# Tuning a minibinder against a thioredoxin

The target is thioredoxin from Wallemia mellicola.

Target sequence: MTEIVHVKDLEQFKTLVGSSKPTIVKAEAEWCGPCKMIAPIVKKLADATPQVQFISFDVDEASDIAEALSIRSMPTFFLYKSGEKIDQFSGATPPQVQAFVKKAAELVQ

Starting minibinder: SRRRLRRAFYRIKGLSRRLKEKYGEEADVFYEVFDEEFAEMERKIESGELSEEEEREYREFLRDYYEVNRPYIEEVLREQ

Folding the sequences together gives this model.
């Protein structure tokens, strides 16, 4: 069972995405219906993909992270490895989300 | 009203089947997660045992479902 770490702190965010383990980041908000709808799918994908780290943050709770990442729409997903952003996309379309997780898994050494 | 909810529900259910047929291998997790929720919604809509709050929640769910799948719904409808 893979836990999705909810991050509120920019320094914690920087530490987590610095991992050599590929990290998927989900930017979300409580007012975002699509964010809530896709959340259980992301959880199920996380449980199936223990080799990838999953973290999330709420743009209203962690506005410093939201500003650092230039969040313009929700949800937005980011893929990090060793502190570097590899990819991102905005949206919650199911094939895109699953493909993004697969891409992250393919980065595992 | 409940008639509009019912109409919206069956439209989305039909689209869900088409999306599952076309994209199910690419997004099987997504389309499988909501099977029970669609069944529960259908049961409550057909029985009329909906509170006003449940009716609002179902409308929001159907709207969000469409929004999440919009690019693929538009592609499916375009291919008609």
């Amino acid at each position: 069972m893979t836990e999705i770490v909810h991050v509120k702190d920019l320094e914690q965010f920087k530490t987590l995405v610095g991992s050599s383990k590929p990290t998927i980041v989900k930017a979300e908000a409580e007012w975002c219906g699509p964010c809530k709808m896709i959340a259980p799918i992301v959880k199920k994908l996380a449980d199936a993909t223990p080799q990838v780290q999953f973290i999330s943050f709420d743009v209203d709770e962690a506005s410093d992270i939201a500003e650092a990442l230039s969040i313009r729409s929700m949800p937005t997903f980011f893929l990090y490895k060793s502190g570097e952003k590899i990819d991102q996309f905005s949206g919650a379309t199911p094939p895109q989300v699953q493909a993004f997780v697969k891409k992250a898994a393919e980065l595992v050494q | 009203s409940r008639r509009r909810l019912r109409r919206a529900f069956y439209r989305i259910k039909g689209l869900s089947r088409r999306l599952k047929e076309k994209y199910g291998e690419e997004a099987d997790v997504f389309y499988e997660v909501f099977d029970e929720e669609f069944a529960e919604m259908e049961r409550k809509i057909e029985s009329g045992e909906l509170s006003e709050e449940e009716e609002r929640e179902y409308r929001e769910f159907l709207r969000d479902y469409y929004e999440v799948n919009r690019p693929y719904i538009e592609e499916v409808l375009r291919e008609q």

Every structure here, and every gain, loss or tie, is a computational estimate rather than a measurement.

## 1. V68M

V68M, in the binder's third helix, is predicted to be deleterious. The original valine nestles among target residues P34, M37, A92 and P94, while the methionine variant cannot be placed reliably on the target. A compact, branched side chain probably fits this enclosed spot better than a long, flexible one. V68 stays.

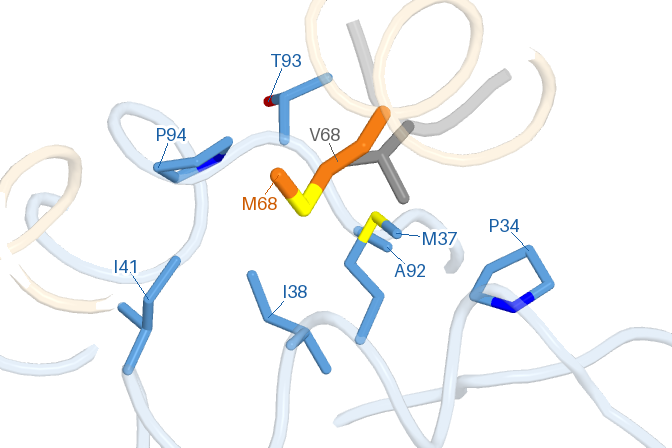
V68M near target P34, M37, A92 and P94, with the old side chain in gray, the new one in orange and target residues in blue. These views use one predicted model apiece and draw its polar contacts as dashes; a bond that most other predictions lack is treated as absent in the text.

## 2. P71V

With P71V, also in helix 3, the binder is expected to be weaker. The proline rests against target T93, and with valine the binding mode becomes uncertain. Proline's ring restricts the backbone, so it may shape this stretch in a way valine cannot. The substitution is dropped.

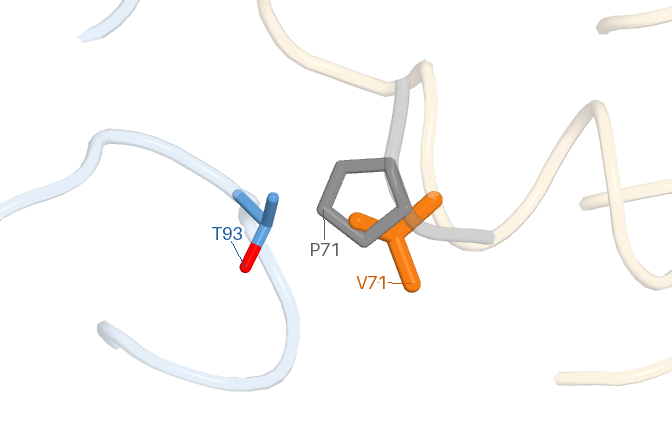
P71V beside target T93.

## 3. E67L

E67L, in helix 3, is predicted to be neutral. Glutamate and leucine both only graze target P34, so trading a charge for a hydrophobic group probably buries little. Elsewhere, binder V29 gains contact with target L45, while binder P71 loses T93. The starting sequence remains the working design.

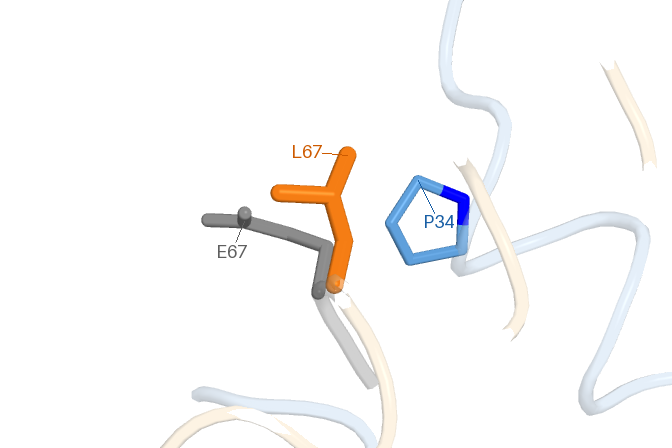
E67L beside target P34.

## 4. N69M

The helix 3 substitution N69M gives what is expected to be a weaker binder. Asparagine lies against target P94, but no dependable arrangement emerges with methionine. The longer side chain may crowd its neighbors, though the contacts do not settle this. N69 is kept.

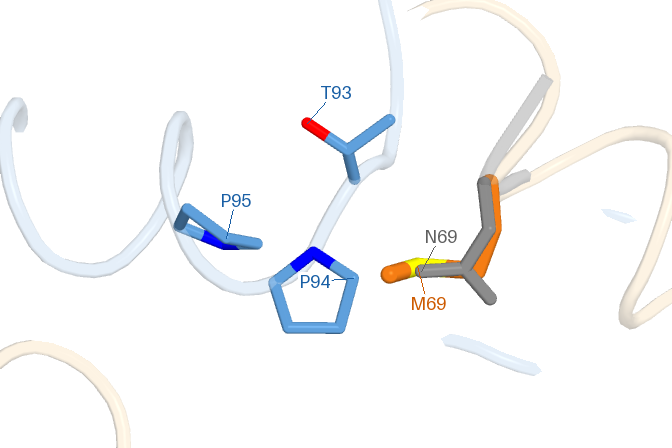
N69M near target T93, P94 and P95.

## 5. A27L

In the binder's second helix, A27L is predicted to be neutral. Alanine touches the target's adjacent prolines, P94 and P95. The leucine variant's position on the target is uncertain, so there is no telling whether the larger side chain uses that surface. It is not carried forward.

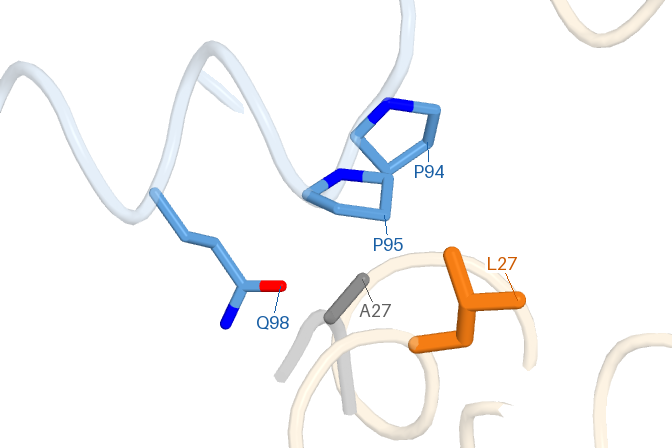
A27L near target P94, P95 and Q98.

## 6. Y72L

Y72L, in helix 3, is predicted to be beneficial. Leucine meets the same target residues as tyrosine, T93 and P95, while neighboring binder P71 loses its contact with T93. A smaller, purely aliphatic side chain may sit more comfortably against the threonine methyl and proline ring. This variant becomes the working design.

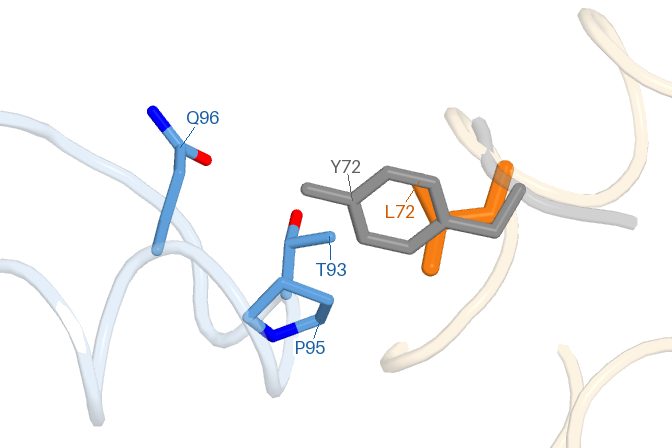
Y72L near target T93, P95 and Q96.

## 7. V29I and L72P

Combining V29I in helix 2 with L72P in helix 3 is predicted to be strongly deleterious. Binder V29 lies against target I41, K44, L45 and Q98, with a backbone hydrogen bond to Q98, and L72 covers T93 and P95. The variant has no trustworthy placement. Proline removes a backbone hydrogen bond donor and can disrupt a helix, making L72P a plausible cause, but the effects cannot be separated. Neither is kept.

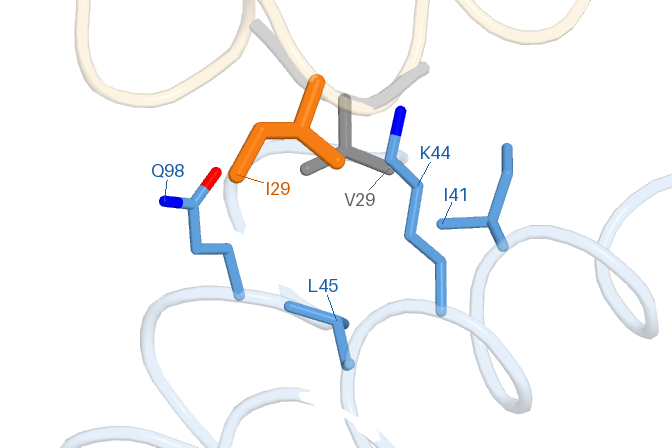
V29I near target I41, K44, L45 and Q98.

## 8. E67Y

The prediction for E67Y, in helix 3, is neutral. Tyrosine makes fuller contact with target P34 than glutamate does, as aromatic rings often do with proline. With leucine also making no difference, this position looks peripheral. The working design keeps E67.

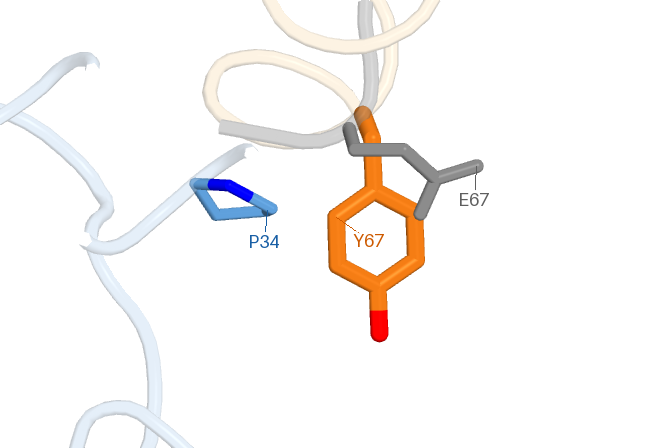
E67Y beside target P34.

## 9. E26I and A27T

Together, E26I and A27T in helix 2 are expected to make a much weaker binder. In the working design, E26 brushes target P95 and Q98, and A27 sits against P94 and P95. How the variant would dock is unclear. Both new side chains branch close to the backbone, which could strain the helix, but neither is tested alone. Both are discarded.

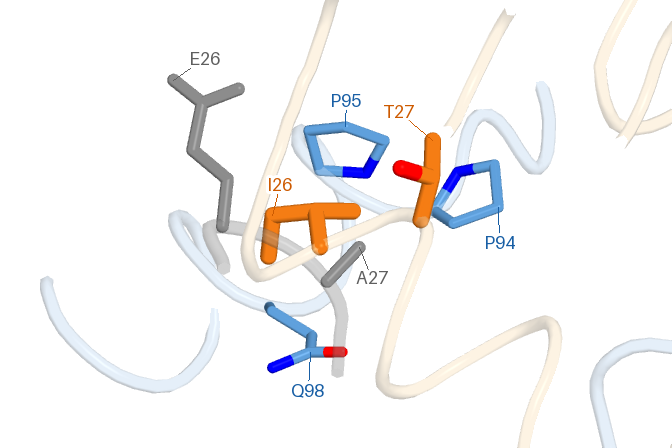
E26I and A27T laid onto the earlier design's pose, near target P94, P95 and Q98.

## 10. A27Y

A27Y, in helix 2, is expected to give a stronger binder. Tyrosine keeps alanine's partners, target P94 and P95, and its flat ring plausibly covers them better.

The surrounding contacts shift too. Binder E26 now leans on target P95, and binder E32 meets target K44 and forms a salt bridge with it. Meanwhile, binder Y23 leaves P95 and binder D28 loses its hydrogen bonds to target Q98. The benefit may come from this whole rearrangement. Y27 joins L72 in the working design.

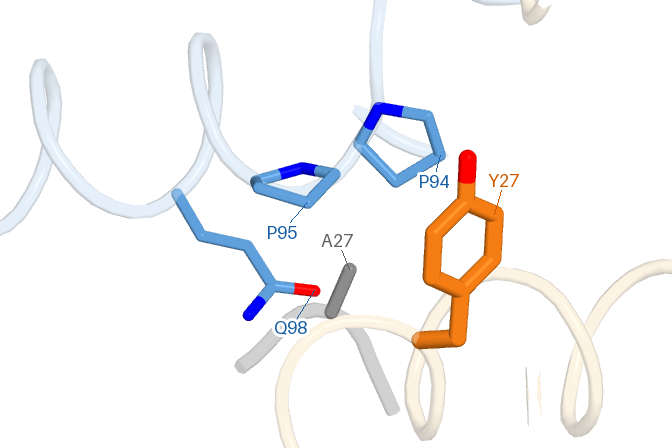
A27Y near target P94, P95 and Q98.

## 11. Y27W

At the same position, Y27W is predicted to be highly deleterious. Tryptophan still touches target P94 and P95, and binder F34 even gains target P40, so the contacts do not explain the drop. The site may suit tyrosine's particular size and shape, since leucine brings no gain and the larger ring fares badly. Y27 stays.

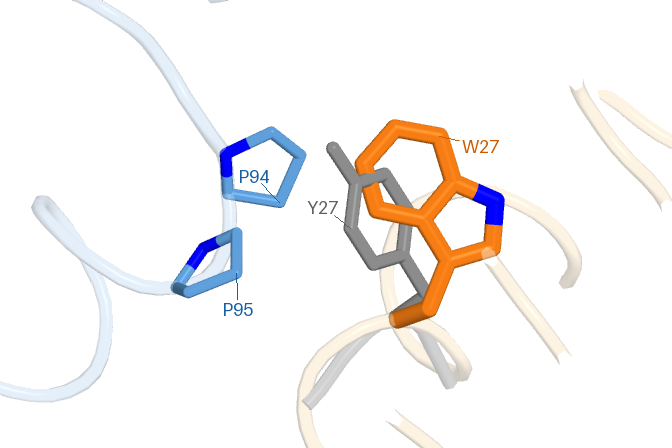
Y27W beside target P94 and P95.

## 12. F34L and E67N

The variant carrying F34L in helix 2 and E67N in helix 3 is expected to be a far weaker binder. Phenylalanine spans target M37 and I41, whereas leucine just skims M37. Asparagine loses glutamate's faint contact with target P34. Binder E26 also pulls away from target P95, V29 from I41, and E32 loses its packing against K44.

Given the earlier tolerance at position 67, reduced hydrophobic coverage at 34 is the likelier cause, though this pair cannot prove it. Neither substitution is retained.

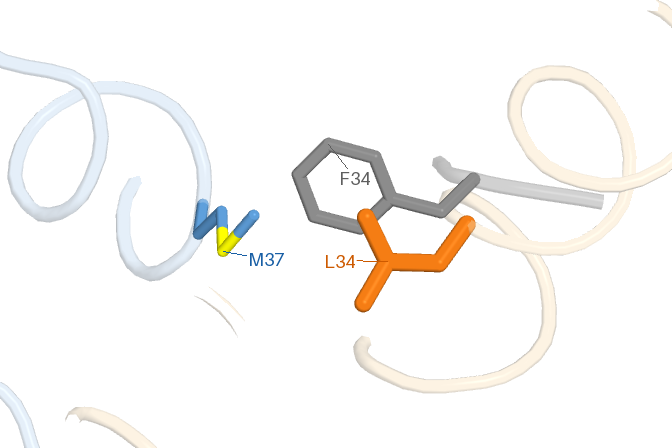
F34L near target M37, with the old binder laid onto the new pose.

## 13. E32D

Shortening the helix 2 glutamate with E32D is predicted to be strongly deleterious. Glutamate lies along target K44 and pairs with its positive charge. Aspartate has the same negative charge but makes no lasting target contact, probably because it is one methylene too short. Binder Y27 gains target Q98, but E26 loses P95 and binder D64 loses M37. The working design keeps E32.

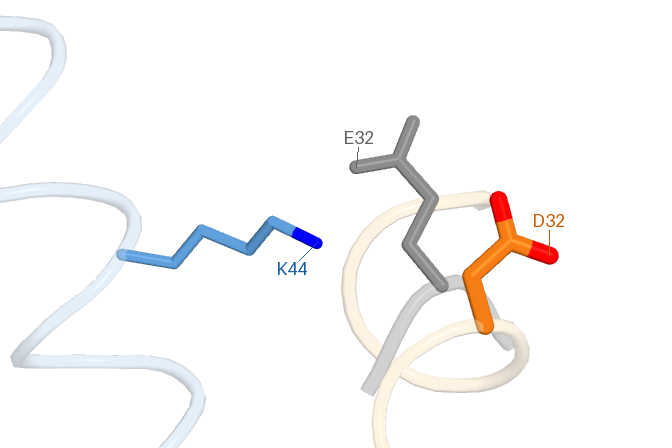
E32D beside target K44.

## 14. P71V

P71V returns, now alongside Y27 and L72, and the result is expected to be a much weaker binder. The helix 3 proline touches target T93 in this background, and valine does not hold that contact. Binder V68 gains target P94, but Y27 loses both P94 and P95. That distant loss suggests the proline helps position the wider interface. P71 remains.

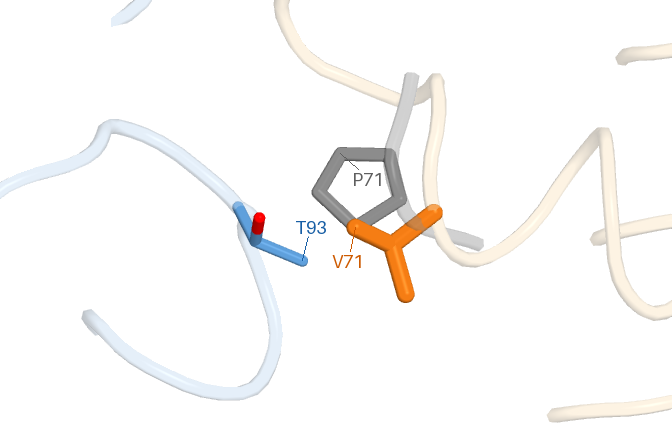
P71V beside target T93.

## 15. V29L and F30W

Pairing V29L with F30W in helix 2 is predicted to be beneficial. Leucine retains valine's contacts with target I41, K44 and L45 but gives up Q98. Tryptophan keeps phenylalanine's contacts with target M37, I41 and P94 and adds I38. Larger nonpolar side chains may fill this hydrophobic surface more completely, though the gain cannot be assigned to either one. Both enter the working design.

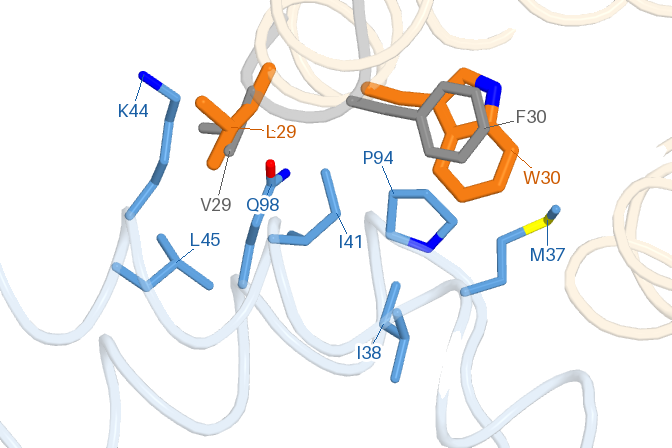
V29L and F30W among target M37, I38, I41, K44, L45, P94 and Q98.

## 16. L19M

L19M, in the binder's first helix, is predicted to be deleterious. Neither side chain consistently reaches the target, so the contacts offer no explanation. An effect on the binder's own fold is possible. L19 is kept.

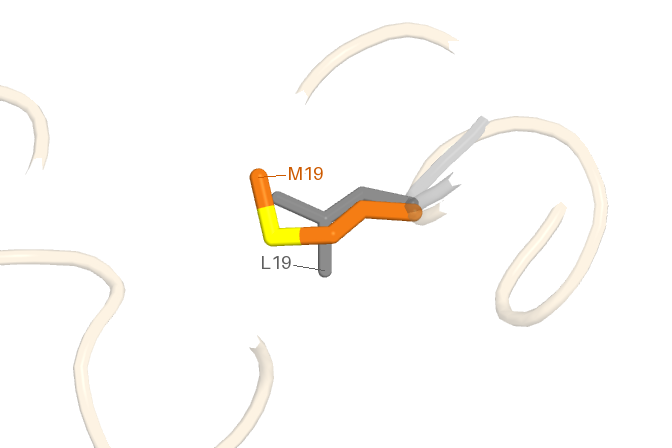
L19M, with no target residue close enough to be drawn.

## The final design

The best design carries A27Y, V29L, F30W and Y72L. It is expected to be a much stronger binder than the starting sequence, and its interface is modelled with confidence.

Final sequence: SRRRLRRAFYRIKGLSRRLKEKYGEEYDLWYEVFDEEFAEMERKIESGELSEEEEREYREFLRDYYEVNRPLIEEVLREQ

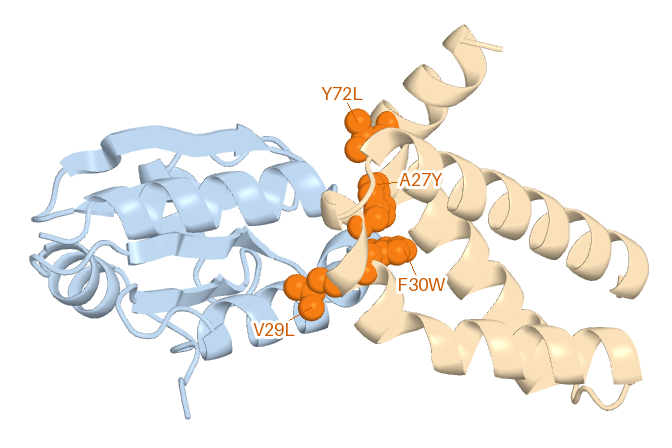
The final complex, with the target in pale blue, the binder in pale orange and side chains that differ from the start as orange spheres.

## What this target wants

The predictions favor generous nonpolar coverage of target M37, I38, I41 and L45. Binder L29 and W30, favored as a pair, supply it along with V33, while F34, F61 and D64 also meet M37. Beside this patch, target K44 calls for an acidic side chain with enough reach, namely glutamate at binder position 32.

Around target A92 to P95, precise fit appears to matter more than bulk. The favored binder residues are tyrosine at 27, compact valine at 68, proline at 71 and leucine at 72. Binder E26 adds contact with P95 and a backbone hydrogen bond to target Q98.

The predictions argue against tryptophan at binder position 27, aspartate at 32, valine at 71, and methionine at 19, 68 or 69. Proline at 72, leucine at 34 and the E26I and A27T combination also warrant caution, although these are seen only in double substitutions. Adding hydrophobic surface at position 67 brings no predicted gain.